Biochemist: What surface does this nanobody cover on its target, a PTS EIIA type-1 domain-containing protein from Enterococcus?

The target sequence is: MFNLFKKKRNEVASPMTGQVILITEVEDAVFSSKAMGDGFAVKPSERNVYSPIKGKVTSIFPTKYAIGLVDEKGLDVLVHIGIDTVELAGNGFEITVQEGANVDFDTQVATVDLAYLKSKNKPTTTMVIWTNGAKATLAIKPGQYTAKTIIGEVK

The starting binder is: EVQLVESGGGVVQPGGSLRLSCAASGSSIRVILMYWYRQAAGIERELIATIKEDGTTKYVDSVKGRFTISRDNSENTMYLQMNSLRAEDTGLYYCAALIRSSGRVREYWGQGTLVTVSS

Modelled complex:
């Protein structure tokens, strides 16, 4: 009894070093109600943002607070840095990838000036959201992680 | 194709009023968040007002009480009613929006509409 074809897991990594929490624990009802989709968040302790999935960059917001991705199964993912960070008008963010770039868990996509966000009274909590609605079933384990660590999968 | 189109800019005297409009168009779109920026000459863009899909609004202090943002979700259009205009309100006003299309969420920008407050 051999299965020569191993089903590839659609693995997910923490994009930042910090505390991984469920999306329902985010202190903003748009995210915590799952109005934008299911996901998770990181309360970061370090500035570097890495891709949480293997796939491709589909969108870089001109205001730099969010990046759109698509995984290898075609699921759309949004990385949203901070809360109410649209109000910063692009200040405090540097994007380190281009639209169309291939990404994996080792690919840095942005840096965020955590001190700057705090000085503007903006939460640094960073959300990873699957925006296709019911097509994604997440199995994410909350806890403290270093960036790039596999934290679960999408089934 | 998703587009944002602003209108309503113009020249007005101090104390006057203007109403800006921003219409989002596209096939099967959902407009999650809409917002107005302004940019005076030689100054960085400033976010001035936001409105969420549920109607929740937020303003910067410099416009609070004078400007009102609203949206009509059936027309995917937002408005900025600008009252008691001052010379410092002069600038290029951009609408922007967070729009979901086919599962992807992107940020779109209009081309800007000029508001001049001149005595």
């Amino acid at each position: 009894m051999f299965n020569l074809f191993k089903k590839k897991r659609n693995e997910v990594a923490s994009p930042m070093t910090g505390q991984v929490i469920l999306i329902t624990e985010v202190e903003d009802a748009v995210f915590s109600s799952k109005a934008m989709g299911d996901g998770f968040a990181v309360k970061p302790s370090e500035r570097n943002v890495y891709s949480p999935i293997k796939g491709k960059v589909t969108s870089i917001f001109p205001t730099k607070y969010a990046i759109g991705l698509v995984d290898e199964k075609g699921l759309d993912v949004l990385v949203h840095i901070g809360i109410d960070t649209v109000e910063l008008a692009g200040n405090g963010f540097e994007i380190t990838v281009q639209e169309g770039a291939n990404v994996d868990f080792d690919t840095q996509v942005a840096t965020v000036d955590l001190a700057y966000l705090k000085s503007k009274n903006k939460p640094t909590t960073t959300m990873v959201i699957w925006t296709n609605g019911a097509k994604a079933t997440l199995a994410i384990k909350p806890g403290q992680y270093t960036a790039k660590t596999i934290i679960g999968e999408v089934k | 194709e998703v587009q944002l189109v602003e209108s309503g800019g113009g020249v007005v005297q101090p104390g006057g009023s203007l109403r800006l409009s921003c219409a989002a168009s596209g096939s099967s779109i959902r407009v999650i968040l809409m917002y107005w920026y302004r940019q005076a000459a030689g100054i960085e863009r400033e976010l001035i007002a936001t409105i969420k899909e549920d109607g929740t609004t937020k303003y910067v202090d410099s416009v609070k009480g004078r400007f009102t943002i609203s949206r009509d979700n059936s027309e995917n259009t937002m408005y900025l009613q600008m009252n008691s205009l001052r010379a410092e309100d002069t600038g290029l006003y951009y609408c922007a929006a967070l729009i979901r299309s086919s599962g992807r969420v992107r940020e779109y920008w209009g081309q800007g509409t000029l508001v001049t407050v001149s005595s």

Structural biologist: It covers a patch of strands, loops and helices where target Phe61, Pro62, Leu78 and Val86 offer nonpolar surface, alongside the acidic Asp28, Asp76, Asp84, Glu87 and Glu99. All structures and outcomes here are computed predictions, not measurements. Numbering runs sequentially along each chain, without an antibody scheme. Each round changes the best binder so far, called the reference.

Biochemist: What happens with Y35K/V105F/R106D?

Structural biologist: Predicted binding is greatly reduced. In the reference, binder Tyr35 rests against target Val86, binder Val105 against target Leu78 and Thr131, and binder Arg106 pairs with target Glu99. The variant cannot be placed reliably, so crowding by phenylalanine or repulsion of aspartate are only possibilities.

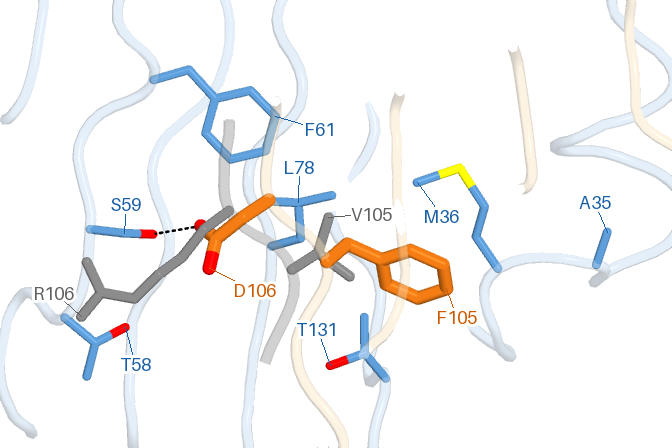
V105F/R106D near target Ser59, Leu78 and Thr131, with old side chains gray, new ones orange and target residues blue. Only one of the repeated predictions is pictured each time, with dashes for its possible hydrogen bonds; the text goes by what most predictions agree on, which may be fewer bonds.

Biochemist: And G103N/E107W?

Structural biologist: This is predicted to weaken binding sharply. Binder Gly103 originally makes a backbone hydrogen bond to target Thr131, while binder Glu107 lies against target Phe61, Pro62 and Thr63, hydrogen bonding to the last. No dependable pose emerges, but tryptophan probably cannot replace glutamate as a hydrogen bond acceptor.

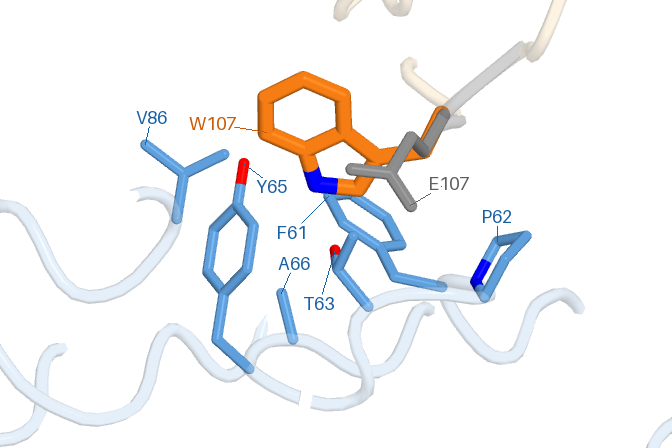
E107W, overlaid on the reference pose, near target Phe61, Pro62 and Thr63.

Biochemist: How about R30F/G103K/V105R?

Structural biologist: It is far less likely to bind, by the model. Binder Arg30 only grazes target Ala35 in the reference, whereas the other changes put long, charged side chains where small residues meet target Thr131 and Leu78. That may be a poor fit, though the new contacts are uncertain.

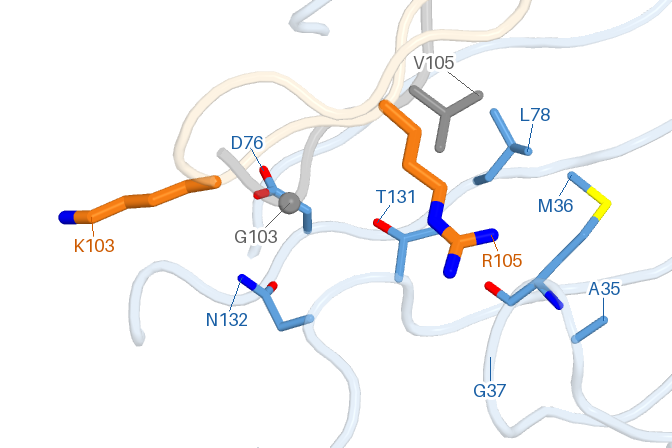
G103K/V105R near target Asp76, Leu78 and Thr131.

Biochemist: What does R100F/V105Q/R106N do?

Structural biologist: The modelled interface deteriorates severely. Binder Phe100 touches target Thr131 but lacks arginine's hydrogen bond to its backbone. Binder Gln105 keeps target Thr131 and loses Leu78. Binder Asn106 hydrogen bonds to target Ser59, giving up the Thr58 backbone bond and Glu99 salt bridge. Any of these losses could contribute.

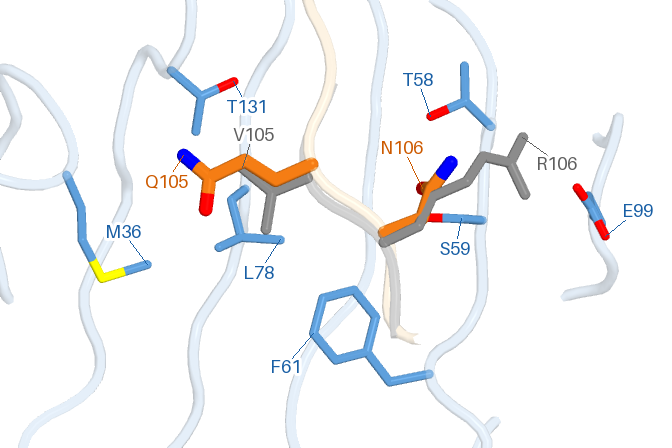
V105Q/R106N near target Ser59, Leu78, Glu99 and Thr131.

Biochemist: And the round with L98V/E107I?

Structural biologist: It is predicted to impair binding greatly. Binder Leu98 and Glu107 both contact target Phe61 in the reference. The variant's placement is unresolved, but valine has less reach, and isoleucine's side chain cannot hydrogen bond to target Thr63.

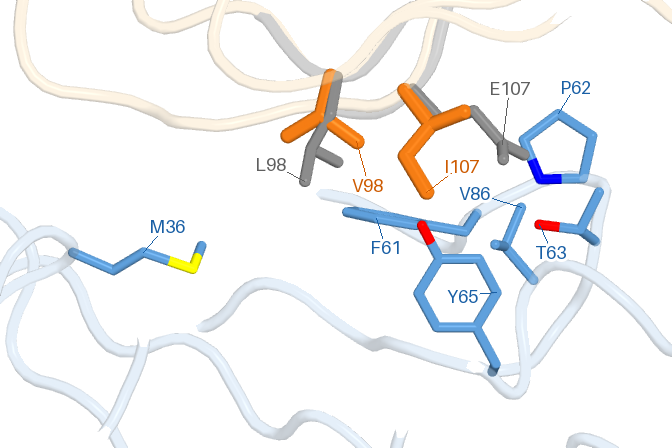
L98V/E107I, overlaid on the reference pose, near target Phe61 and Thr63.

Biochemist: What about L33N/R106K?

Structural biologist: Predicted binding is improved, and this becomes the reference. Binder Asn33 gives up leucine's faint touch on target Val86. Binder Lys106 stays against target Ser59, without arginine's bonds to target Thr58 and Glu99. These contacts do not explain the gain.

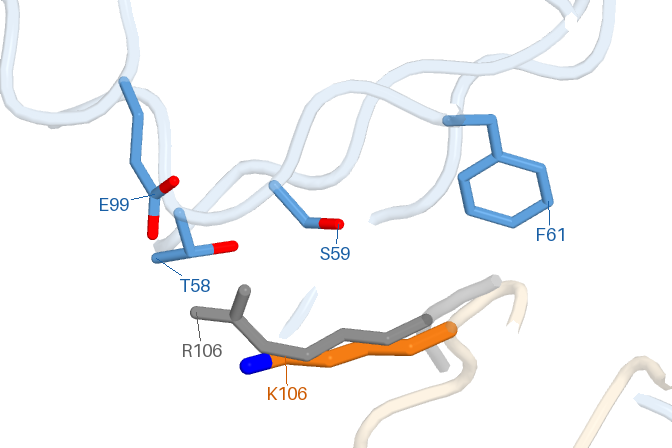
R106K near target Thr58, Ser59 and Glu99.

Biochemist: How does R100T/R104Y fare?

Structural biologist: It is predicted to weaken binding. Binder Arg100 hydrogen bonds to the backbones of target Met36 and Thr131 in this reference; threonine makes no lasting contact. Binder Tyr104 bonds to the backbone of target Thr58 but cannot keep arginine's salt bridge to target Asp76, a plausible cost.

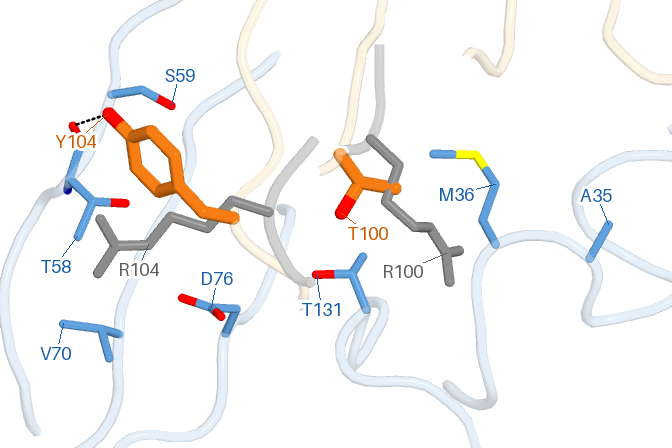
R100T/R104Y near target Met36, Thr58, Asp76 and Thr131.

Biochemist: And Y35M/V105M?

Structural biologist: The modelled interface deteriorates. Binder Met105 retains valine's contacts with target Met36, Leu78 and Thr131, but binder Met35 hardly reaches target Val86, perhaps missing the ring's broad face. Binder Arg100 also loses its bond to target Met36.

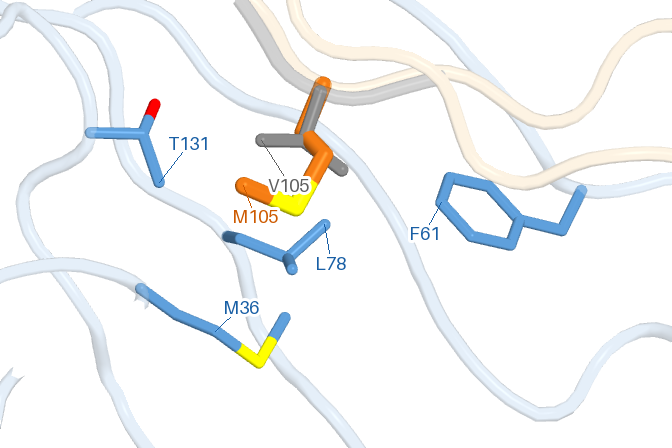
V105M near target Met36, Leu78 and Thr131.

Biochemist: What comes of Y35F/K58L?

Structural biologist: Predicted binding is sharply reduced, with no trustworthy pose. Binder Lys58 had a salt bridge to target Glu87, which may outweigh its closeness to the positive target Lys122. Leucine removes that charge, while phenylalanine removes a hydroxyl from the ring contacting target Val86. Their effects cannot be separated.

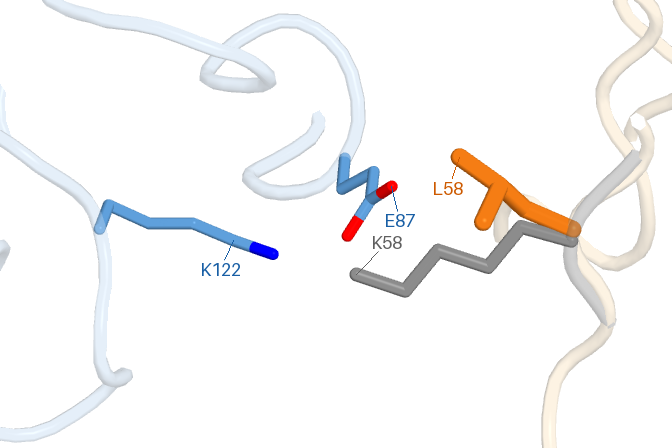
K58L, overlaid on the reference pose, near target Glu87 and Lys122.

Biochemist: And S101R/S102G?

Structural biologist: This is predicted to strengthen binding, and both changes carry forward. Of the two binder serines, only Ser102 brushes target Asp76, and neither replacement holds a contact. Elsewhere, binder Tyr37 gains contact with target Ala89. Glycine might let the CDR3 loop settle differently, but direct contacts offer no explanation.

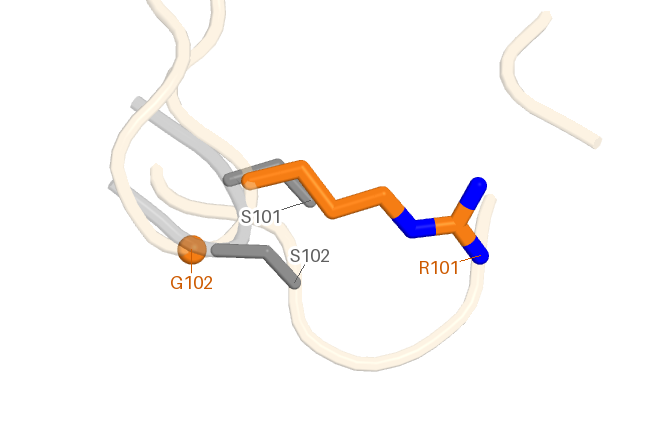
S101R/S102G, with no target residue close enough to be drawn.

Biochemist: What about R104N/V105M?

Structural biologist: By the model, it is less likely to bind. Binder Asn104, shorter and neutral, only skims target Thr58 and Asp76, losing the salt bridge. Binder Met105 keeps target Met36 but loses Thr131. Together with the tyrosine variant, this suggests that binder Arg104 is useful.

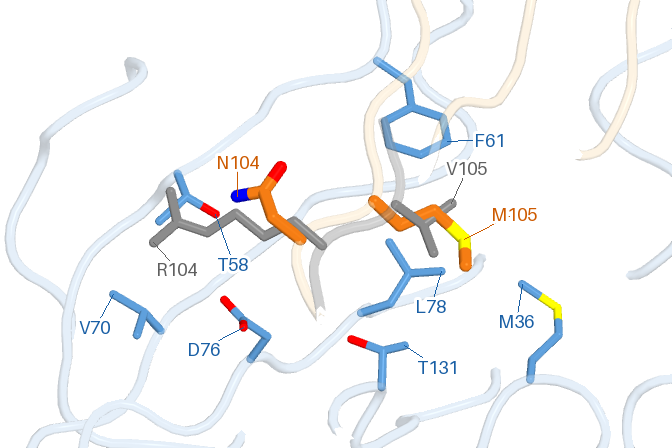
R104N/V105M near target Met36, Thr58, Asp76 and Thr131.

Biochemist: How does the Y35A/R100E round go?

Structural biologist: The modelled interface deteriorates greatly. Binder Ala35 no longer reaches target Val86, and binder Glu100 loses the bonds to target Met36 and Thr131, presumably because a carboxylate cannot donate hydrogen bonds to backbone carbonyls. New contacts, including binder Lys52 pairing with target Asp84, do not compensate.

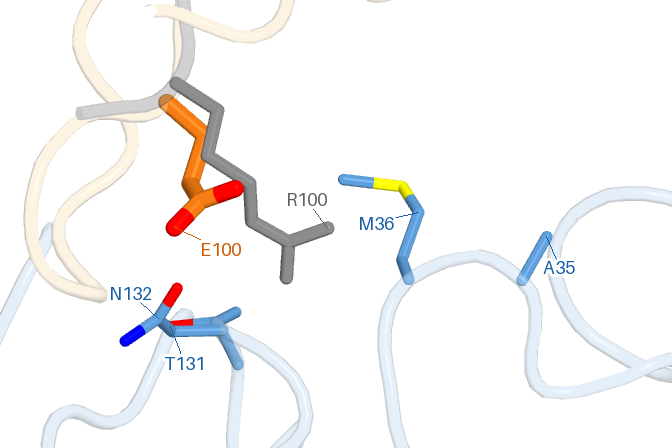
R100E near target Met36 and Thr131.

Biochemist: And Y35R/K58S?

Structural biologist: The pair is predicted to impair binding severely. It removes both the ring against target Val86 and the charge paired with target Glu87. The new arrangement is uncertain, but losing both holds on that helix could be costly.

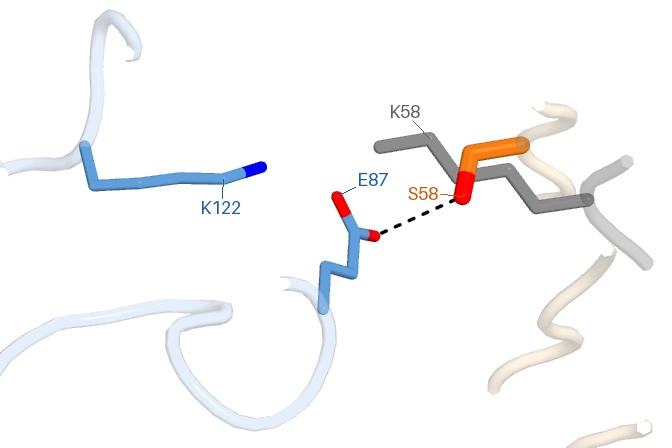
K58S near target Glu87 and Lys122.

Biochemist: What does I32V/K106D do?

Structural biologist: Predicted binding is reduced. Binder Val32 loses a marginal contact with target Met36. Binder Asp106 hydrogen bonds to target Ser59, where lysine simply rested, but brings negative charge toward an acidic region. Nearby, binder Arg104 loses its salt bridge to target Asp76, which may also matter.

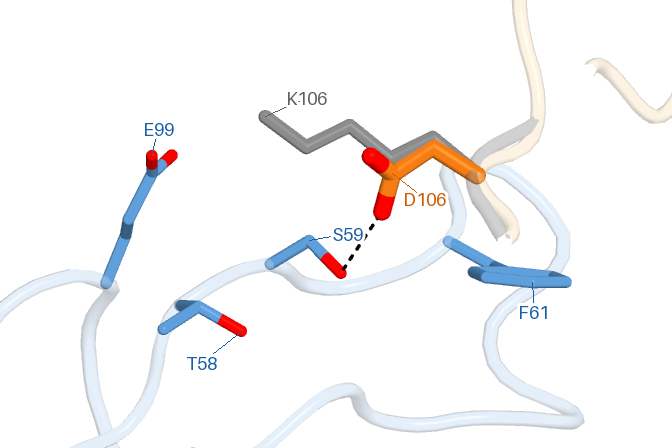
K106D near target Thr58, Ser59 and Glu99.

Biochemist: How about I29L/L98D/K106R?

Structural biologist: The model makes it much less likely to bind and finds no convincing placement. Binder Ile29 had no stable contact, and Arg106 restores the starting residue beside target Ser59. The likeliest suspect is L98D, which puts charge where leucine met the ring of target Phe61, though it is not tested alone.

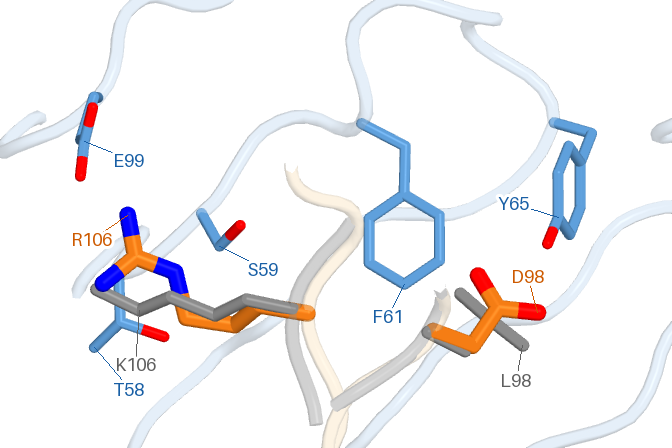
L98D/K106R, overlaid on the reference pose, near target Ser59, Phe61 and Glu99.

Biochemist: And E53L?

Structural biologist: The modelled interface improves, giving a new reference. Binder Glu53 had no persistent contact, while leucine lightly touches target Val30 and Ala35. Binder Lys52 and Lys58 gain salt bridges to target Asp84, although binder Tyr37 loses target Val86 and Ala89. Removing a negative charge may help CDR2 approach this acidic surface.

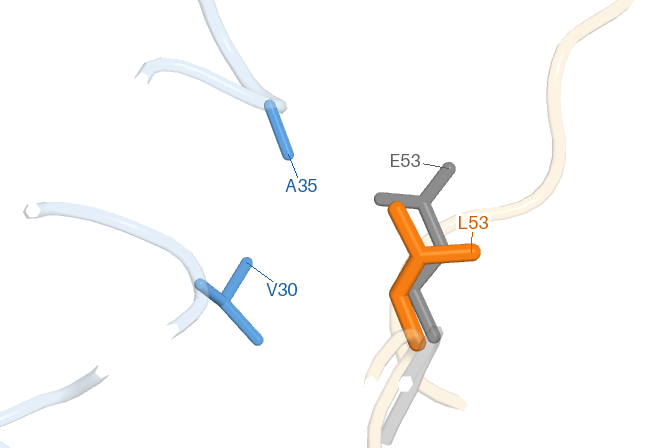
E53L near target Val30 and Ala35, with the old binder overlaid on the new pose.

Biochemist: What happens with I32F/L98P/R100A?

Structural biologist: It is predicted to improve binding, and all three changes are kept. Binder Phe32 and Pro98 preserve their predecessors' contacts with target Met36 and Phe61, respectively. Binder Ala100 lets go of target Thr131, whose backbone now bonds to binder Arg30. Binder Leu53 settles against target Val30, and binder Arg104 adds a backbone hydrogen bond to target Asp76. The gain may come from this rearrangement, with no single change responsible on the evidence available.

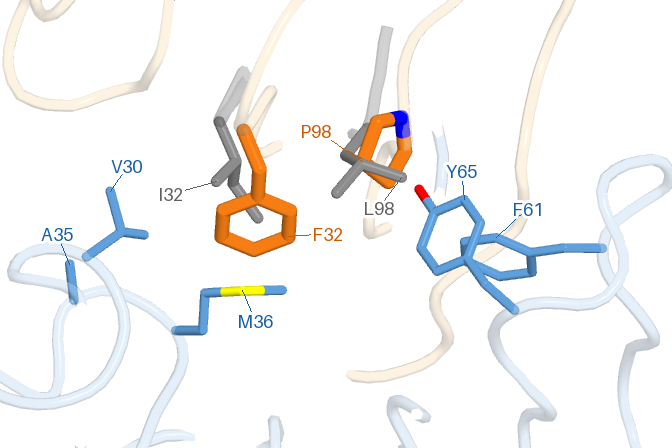
I32F/L98P near target Met36 and Phe61.

Biochemist: Which design is best overall?

Structural biologist: That one, which is predicted to bind far better than the start. It carries I32F/L33N/E53L/L98P/R100A/S101R/S102G/R106K.

Its sequence is: EVQLVESGGGVVQPGGSLRLSCAASGSSIRVFNMYWYRQAAGIERELIATIKLDGTTKYVDSVKGRFTISRDNSENTMYLQMNSLRAEDTGLYYCAAPIARGGRVKEYWGQGTLVTVSS

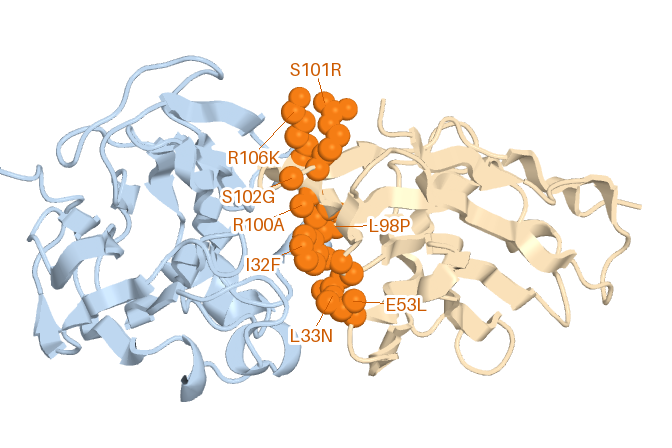
The final complex, with the target pale blue, the binder pale orange and side chains differing from the start as orange spheres.

Biochemist: So what does this target want from a binder?

Structural biologist: The predictions favor nonpolar contacts flanked by positive charges. Binder Tyr35 and Leu47 cover target Val86, binder Pro98 and Val105 meet target Phe61, and binder Phe32 and Leu53 meet target Met36 and Val30. Binder Lys52 and Lys58 pair with the target's Asp28, Asp84 and Glu87 group, and binder Arg104 with target Asp76. Hydrogen bonds run from binder Arg30 and Gly103 to target Thr131, and from binder Glu107 to target Thr63.

In the binder, they favor keeping tyrosine at 35, glycine at 103, compact valine at 105, lysine at 106 and glutamate at 107, while Arg100 is dispensable in the final setting. They disfavor charge at 98, bulky or polar residues at 105, and removing the positive charge at 58 or 104. Only E53L is tested alone, so the other preferences are inferences from combined changes.